# Tuning a minibinder against an archaeal Holliday junction resolvase

The target is an archaeal Holliday junction resolvase, an enzyme that cuts four-way DNA junctions. The site is a stretch of β-strands with neighbouring loops and helices, and the binder, 83 residues long, meets it with its first and third helices.

Target sequence: MGVDYERELKKLLEGDMAQLARMKKTCDAHECAGFEVMESFPFMVIRGAGSFGTDLVALRGELSFPIEVKSSIHPKIYLSQPRLKEQLEMFLEDCIRANTFPIYAFRLKGRKGDPWRVFTIELEGLRYFSRILNRKIPSLRETPGGNYVMEWSQGMPLSDLLREIGRICSSVG

Starting binder: MSKSEDEEDEKKEMVESMMNQFKGFFKILEKQVKDPESKKKLEKIYEKAMRLFEENPNNPAKVLEELQKVYEEIKEIFEKKED

Predicted starting complex, target first:
Amino acid sequence: MGVDYERELKKLLEGDMAQLARMKKTCDAHECAGFEVMESFPFMVIRGAGSFGTDLVALRGELSFPIEVKSSIHPKIYLSQPRLKEQLEMFLEDCIRANTFPIYAFRLKGRKGDPWRVFTIELEGLRYFSRILNRKIPSLRETPGGNYVMEWSQGMPLSDLLREIGRICSSVG
Amino acid sequence: MSKSEDEEDEKKEMVESMMNQFKGFFKILEKQVKDPESKKKLEKIYEKAMRLFEENPNNPAKVLEELQKVYEEIKEIFEKKED
């Protein structure tokens, strides 16, 4: 049976000690420090019901965002669906209205160290912490034909994102 | 260091951001609930959250503390405890 990477990411974001320990086994000190942030500032994570762009919904008072999860043995994934642009446009309007942005989380299979990379879509009109993070996370690259591609090596390591979240959560109050 | 209008505006913006995110995610999550009893619980949670934002328009620390409890109540409706 295939590995459920949605569950892996959910448990990491929830600060599940067993999942964090398993992830850290092949990580260097820098990566470990990132994952350890979830011990202090875990999210409430809900698995979505198959809605576009919401495989997971990560919730905290400081920051919340929807997450789409992708996995592959190959370091590149193309996003090319006939109605992708239309569905994405509607979804992004909902994100802006909620002062959030989508996370596209790419899990590379068989990778030692932090195997997760994150991407977003750059949005205008975001405020405060959402604006800060949206600008730091690399955007999905649009192809000439209007589709998208994720190259694993060009994404932000999840451990780096978690360190930024830790900085934000520590700064409140 | 004394507080300024800029600092107060930043706190209000932060609370507005928290409120907007809550409303957006609540709408997404509410659509996934079919059970009438659970829908009723969610409506009460929404009303509680709105009062929290109204009563604390420039106090993000208080909002953050209480909002985390609100999200836990919502999660309990969607997912059973594993413990």

All structures and binding effects described here are computed, not measured. Each variant carries one mutation in the binder and is compared with the parent, the best design up to that point.

## 1. Y71E

Binder Y71, in helix 3, rests against the target's strand residues L59 and R60. With Y71E in place, predicted binding is far weaker than for the parent. The glutamate only grazes target M44, L59, R60 and G61, and forms no salt bridge with R60. A short, charged side chain probably cannot replace the broad packing surface of the ring.

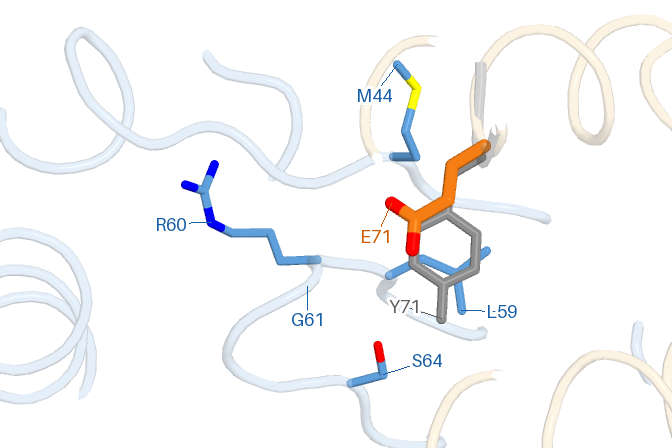
Y71E near target M44, L59, R60 and G61, with the old side chain gray, the new one orange and target residues blue. Throughout, dashed lines are the polar contacts of just the one model drawn; the text goes by what most predictions agree on, which may be fewer bonds.

## 2. E16Q

Binder E16, in helix 1, only brushes the target's loop residue R127. Versus the parent, E16Q is predicted to bind about equally well. The glutamine has no lasting contact with the target, which suggests that the negative charge contributes little here.

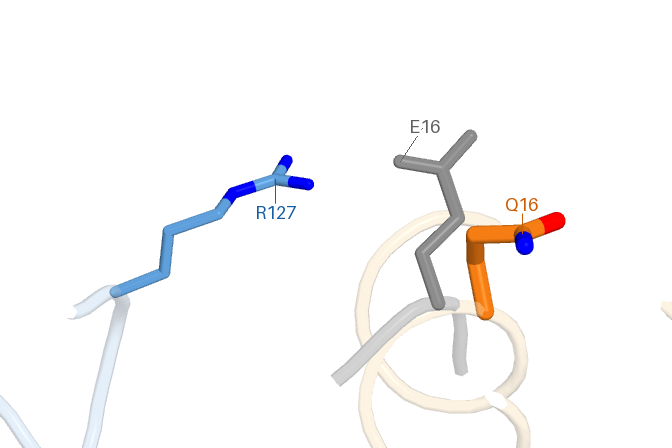
E16Q beside target R127.

## 3. L67N

Binder L67, in helix 3, makes glancing contact with target G61. The computed effect of L67N on binding is negative. The asparagine holds no steady contact, and helix 1 trades partners: binder S17 and Q21 lose hydrogen bonds to target N99, while binder K31 gains a salt bridge with target D94. Leucine may help seat the helices, a task less suited to a polar residue with low helix propensity.

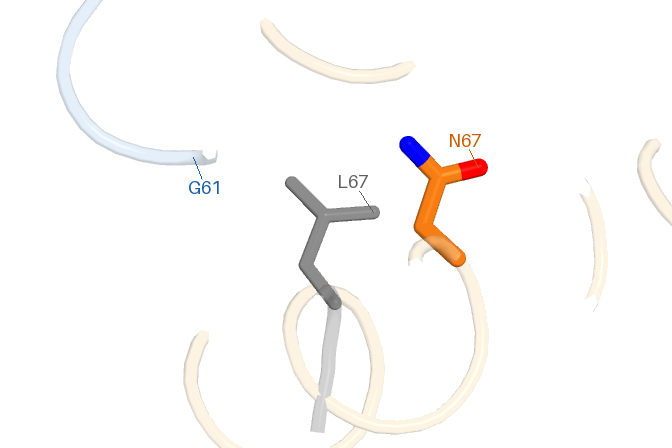
L67N beside target G61.

## 4. L67Y

The same leucine, lying lightly against target G61, now becomes tyrosine. Following L67Y, predicted binding is reduced. The ring packs against target R60 and G61, so the added contact does not explain the loss. Taken with L67N, the result suggests that a medium-sized aliphatic residue fits best.

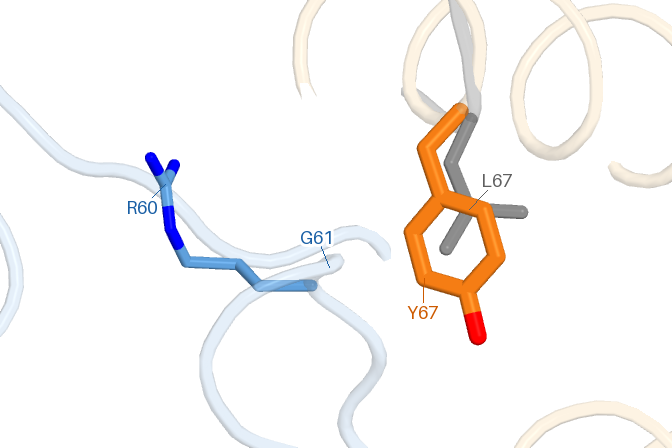
L67Y with target R60 and G61.

## 5. L64V

Binder L64, in helix 3, packs against the target loop formed by G61 and E62. With L64V in place, modelled binding is stronger than for the parent. Valine touches the same residues, so the contacts offer no clear explanation, though a smaller side chain may let the helix settle more comfortably on the loop. This variant becomes the parent.

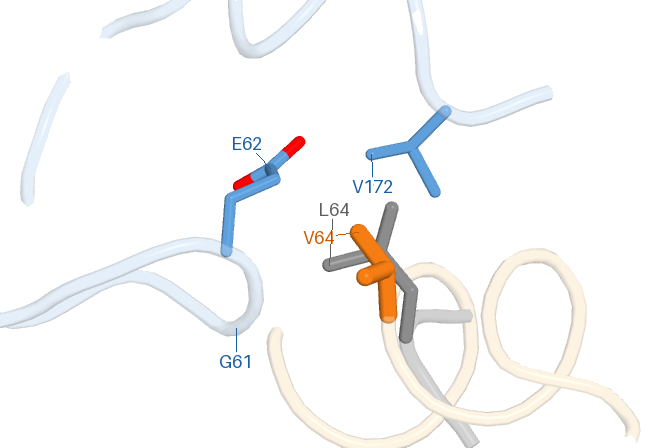
L64V with target G61, E62 and V172.

## 6. Q21N

Binder Q21, in helix 1, packs against target S64 and hydrogen-bonds to the backbone of target S64 and N99. Versus the parent, Q21N is expected to bind about as well. The shorter amide bonds to target S64 and the backbone of A98, apparently exchanging one set of hydrogen bonds for a comparable one. The parent keeps Q21.

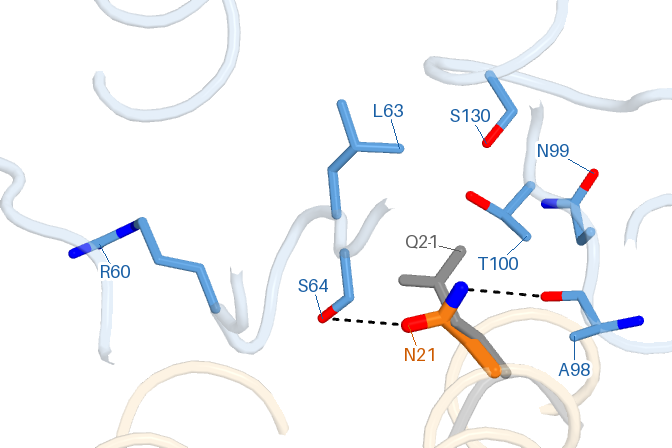
Q21N among target S64, A98 and N99.

## 7. Y71R

In the current parent, binder Y71 lies across target M44, L59 and R60. The computed effect of Y71R on binding is strongly negative. Arginine reaches the same residues and hydrogen-bonds to the backbone of L59, but it brings a positive charge close to R60, and several packing contacts elsewhere disappear. Repulsion may contribute, yet glutamate also fares badly, so the common cause is more likely the loss of an uncharged aromatic ring.

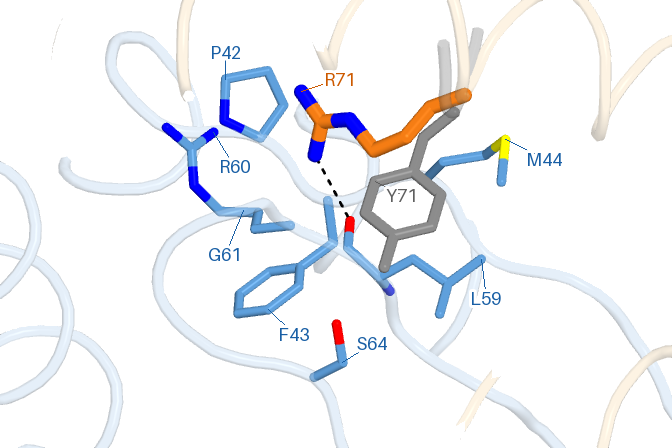
Y71R with target M44, L59 and R60.

## 8. F25D

Binder F25, in helix 1, covers a largely nonpolar patch made of target V57, L59, S64, F65, P66 and T100. Following F25D, predicted binding is reduced. Aspartate keeps the contact with L59 and hydrogen-bonds to S64, but leaves the rest of the patch. One hydrogen bond probably cannot repay the cost of removing water from a carboxylate on such a surface.

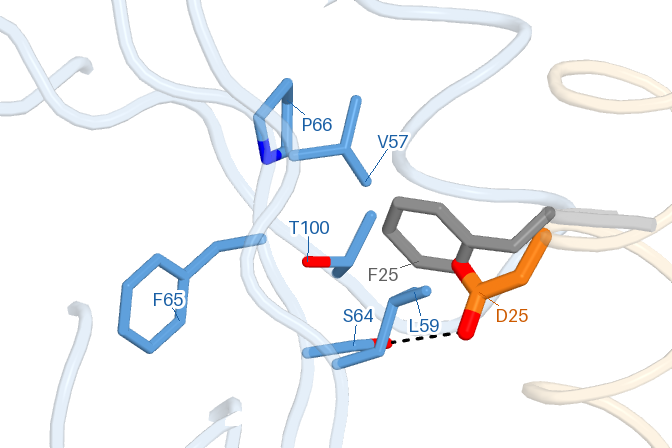
F25D against target V57, L59, S64, F65, P66 and T100.

## 9. V64F

Binder V64 sits on target G61 and E62. With V64F in place, predicted binding is much weaker than for the parent. The ring adds contact with target R60, while binder I28, over in helix 1, loses its packing against target F52. Valine, leucine and phenylalanine rank in order of increasing size from best to worst, suggesting that bulk here disturbs the seating of the binder.

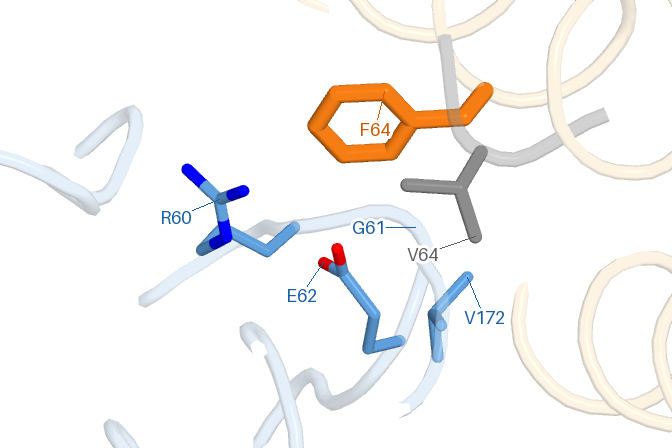
V64F with target R60, G61 and E62.

## 10. F78G

Binder F78, late in helix 3, packs against the target's strand residue I46. Versus the parent, F78G is predicted to bind worse. Glycine makes no steady contact with the target. The mutation removes a hydrophobic pairing and may also loosen the helix, and either could account for the loss.

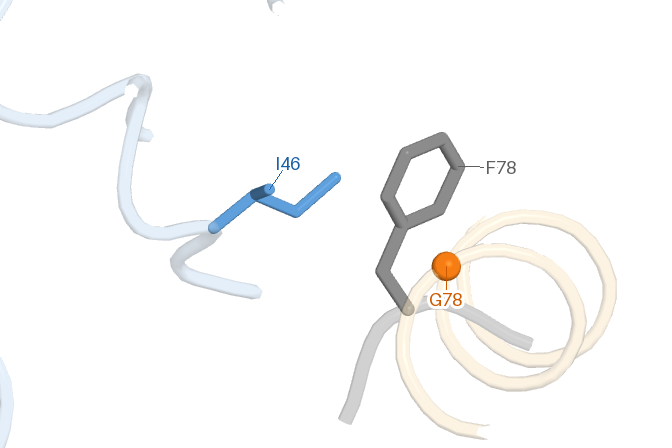
F78G beside target I46.

## 11. Q21V

Binder Q21 still offers its amide to the backbone of target S64 and N99. The computed effect of Q21V on binding is negative. Valine merely packs against N99, and binder M14 and I28 lose contact with target F129 and F52, respectively. Since asparagine is tolerated, the position seems to need a side chain that can hydrogen-bond.

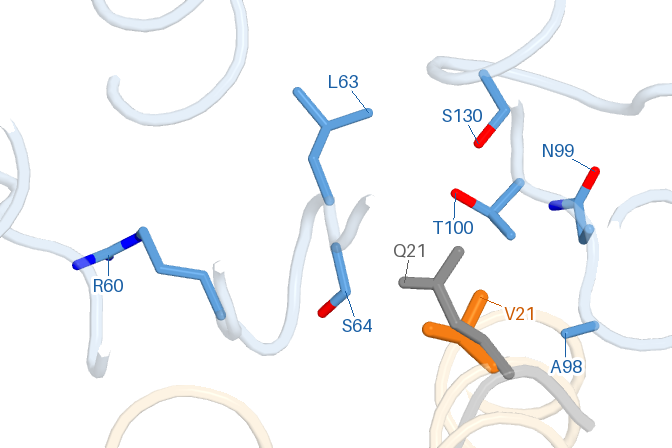
Q21V among target S64, A98 and N99.

## 12. F25I

Binder F25 spans the target patch of V57, L59, S64, F65, P66 and T100. Following F25I, predicted binding is enhanced. Isoleucine packs steadily only against target S64 in this model, so the contacts do not account for the gain. Unlike aspartate, it keeps the position nonpolar, and its smaller size may ease the fit of helix 1. The new parent carries L64V and F25I.

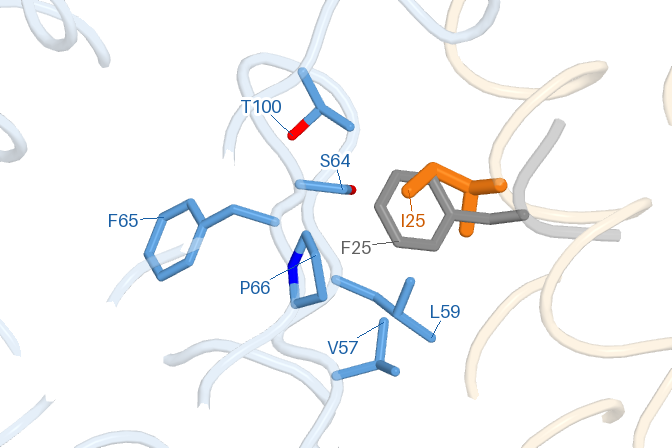
F25I against target V57, L59, S64, F65, P66 and T100.

## 13. N20D

Binder N20, in helix 1, barely reaches target R97 and A98. With N20D in place, modelled binding is about the same as for the parent. Aspartate forms a salt bridge with target R127, but such a pair may gain little over the contacts each charge already makes with water. The mutation is not kept.

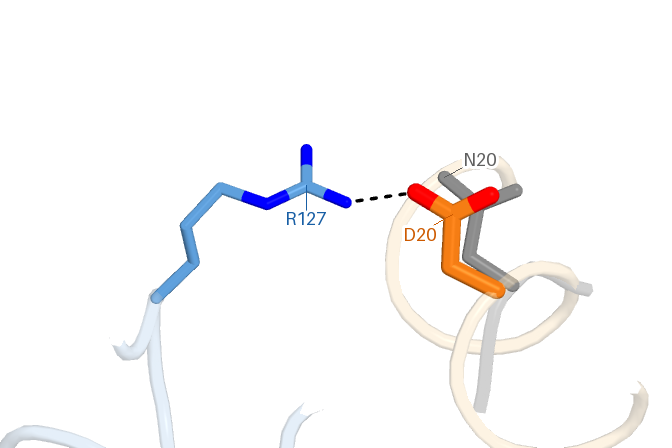
N20D beside target R127.

## 14. Q21N

In the parent containing I25, binder Q21 packs against target L63 and S64, and hydrogen-bonds to target S130 and the backbone of S64 and N99. Versus this parent, Q21N is predicted to bind better. Asparagine retains the packing and the bond to the S64 backbone. Binder E10 and E13 gain contact with target Y128, although binder K75 loses a salt bridge with target E14.

The same mutation is neutral in variant 6, whose parent differs only in having F25. Positions 21 and 25 lie one helical turn apart, so shortening both may let helix 1 adopt a better position. Q21N is carried forward.

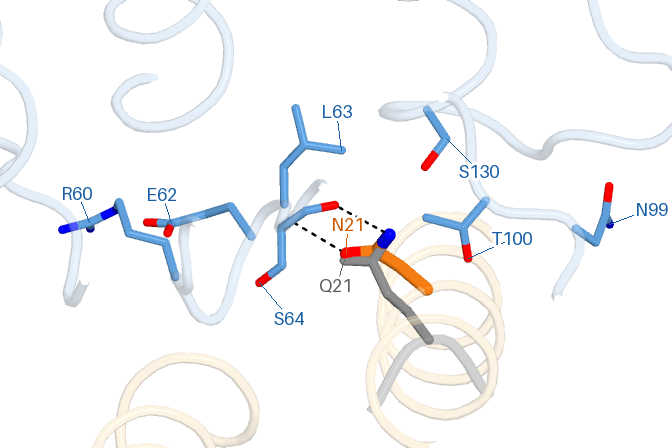
Q21N among target L63, S64, N99 and S130.

## 15. S17R

Binder S17, in helix 1, packs against target R127 and Y128 and hydrogen-bonds to the backbone of R127 and F129. The computed effect of S17R on binding is strongly negative. Arginine forms a salt bridge with target E62 and still touches Y128, but the backbone bonds vanish, and binder E10 and E13 lose their hold on Y128. The long side chain probably displaces the helix from a loop that serine can approach closely.

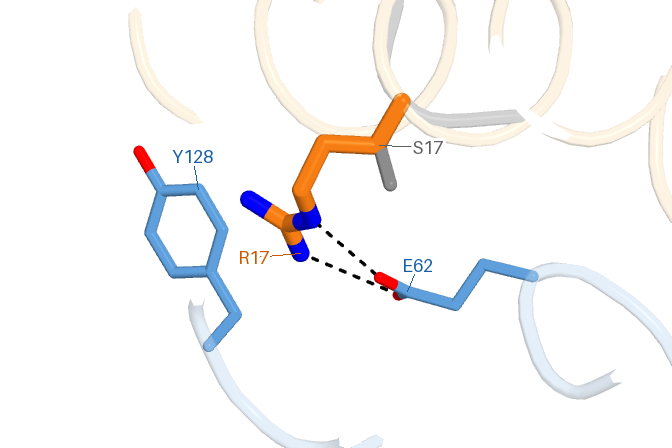
S17R with target E62 and Y128, the old binder laid onto the new pose.

## 16. E16S

Binder E16 now forms a salt bridge with target R127. Following E16S, predicted binding is essentially unaltered. Serine hydrogen-bonds to R127 instead. As with E16Q, the charge appears dispensable, and the parent stands.

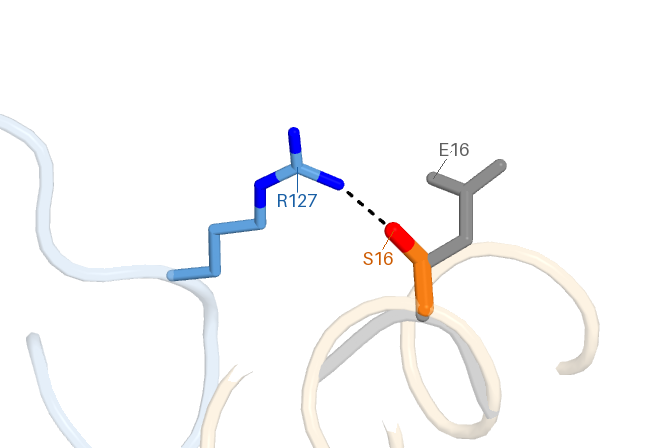
E16S beside target R127.

## 17. K75T

Binder K75, in helix 3, packs against target M44 and I46, with its charge close to that of target K10. With K75T in place, binding is expected to be about the same as for the parent. Threonine only skims target M44, I46 and L59. Relief from repulsion may offset the lost packing, and the mutation is not retained.

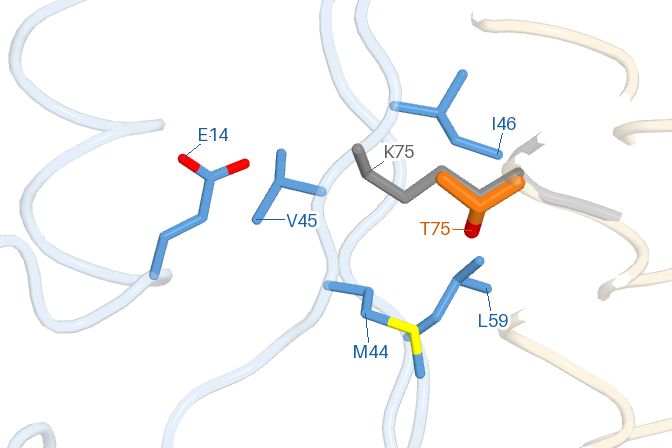
K75T near target M44, I46 and L59.

## What the target favors

The best design is variant 14, which combines L64V, F25I and Q21N. It is predicted to bind far better than the starting binder, and its interface is modelled with confidence.

Final binder: MSKSEDEEDEKKEMVESMMNNFKGIFKILEKQVKDPESKKKLEKIYEKAMRLFEENPNNPAKVVEELQKVYEEIKEIFEKKED

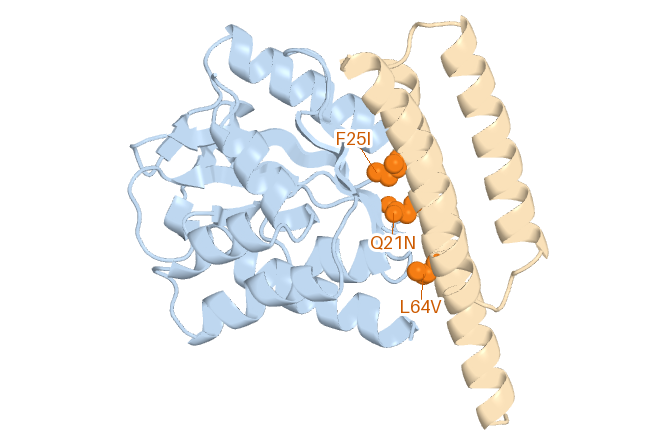
The final complex, with the target pale blue, the binder pale orange and the side chains that differ from the start as orange spheres.

Along helix 1, the predictions favor compact side chains matched to the surface beneath them. Binder S17 supplies a small hydroxyl for the backbone of target R127 and F129. Position 21 needs a hydrogen-bonding group for the backbone of target S64, with asparagine preferred once position 25 is isoleucine. Position 25 should stay nonpolar, and in the final model I25 packs against target V57, S64, F65 and T100.

Along helix 3, the predictions favor a small valine at binder position 64 and leucine at 67, both over the target's G61 loop. Binder Y71 provides an aromatic face for target M44, L59 and R60, and binder F78 provides hydrophobic cover for target I46. Binder positions 16, 20 and 75 tolerate the polar replacements tried.

The changes to avoid are bulk at binder positions 17 and 64, charge at 25 and 71, asparagine or tyrosine at 67, and loss of the amide at 21 or the side chain at 78. Neither a new salt bridge nor a longer reach guarantees stronger predicted binding: every retained mutation shrinks a side chain while preserving its chemical character.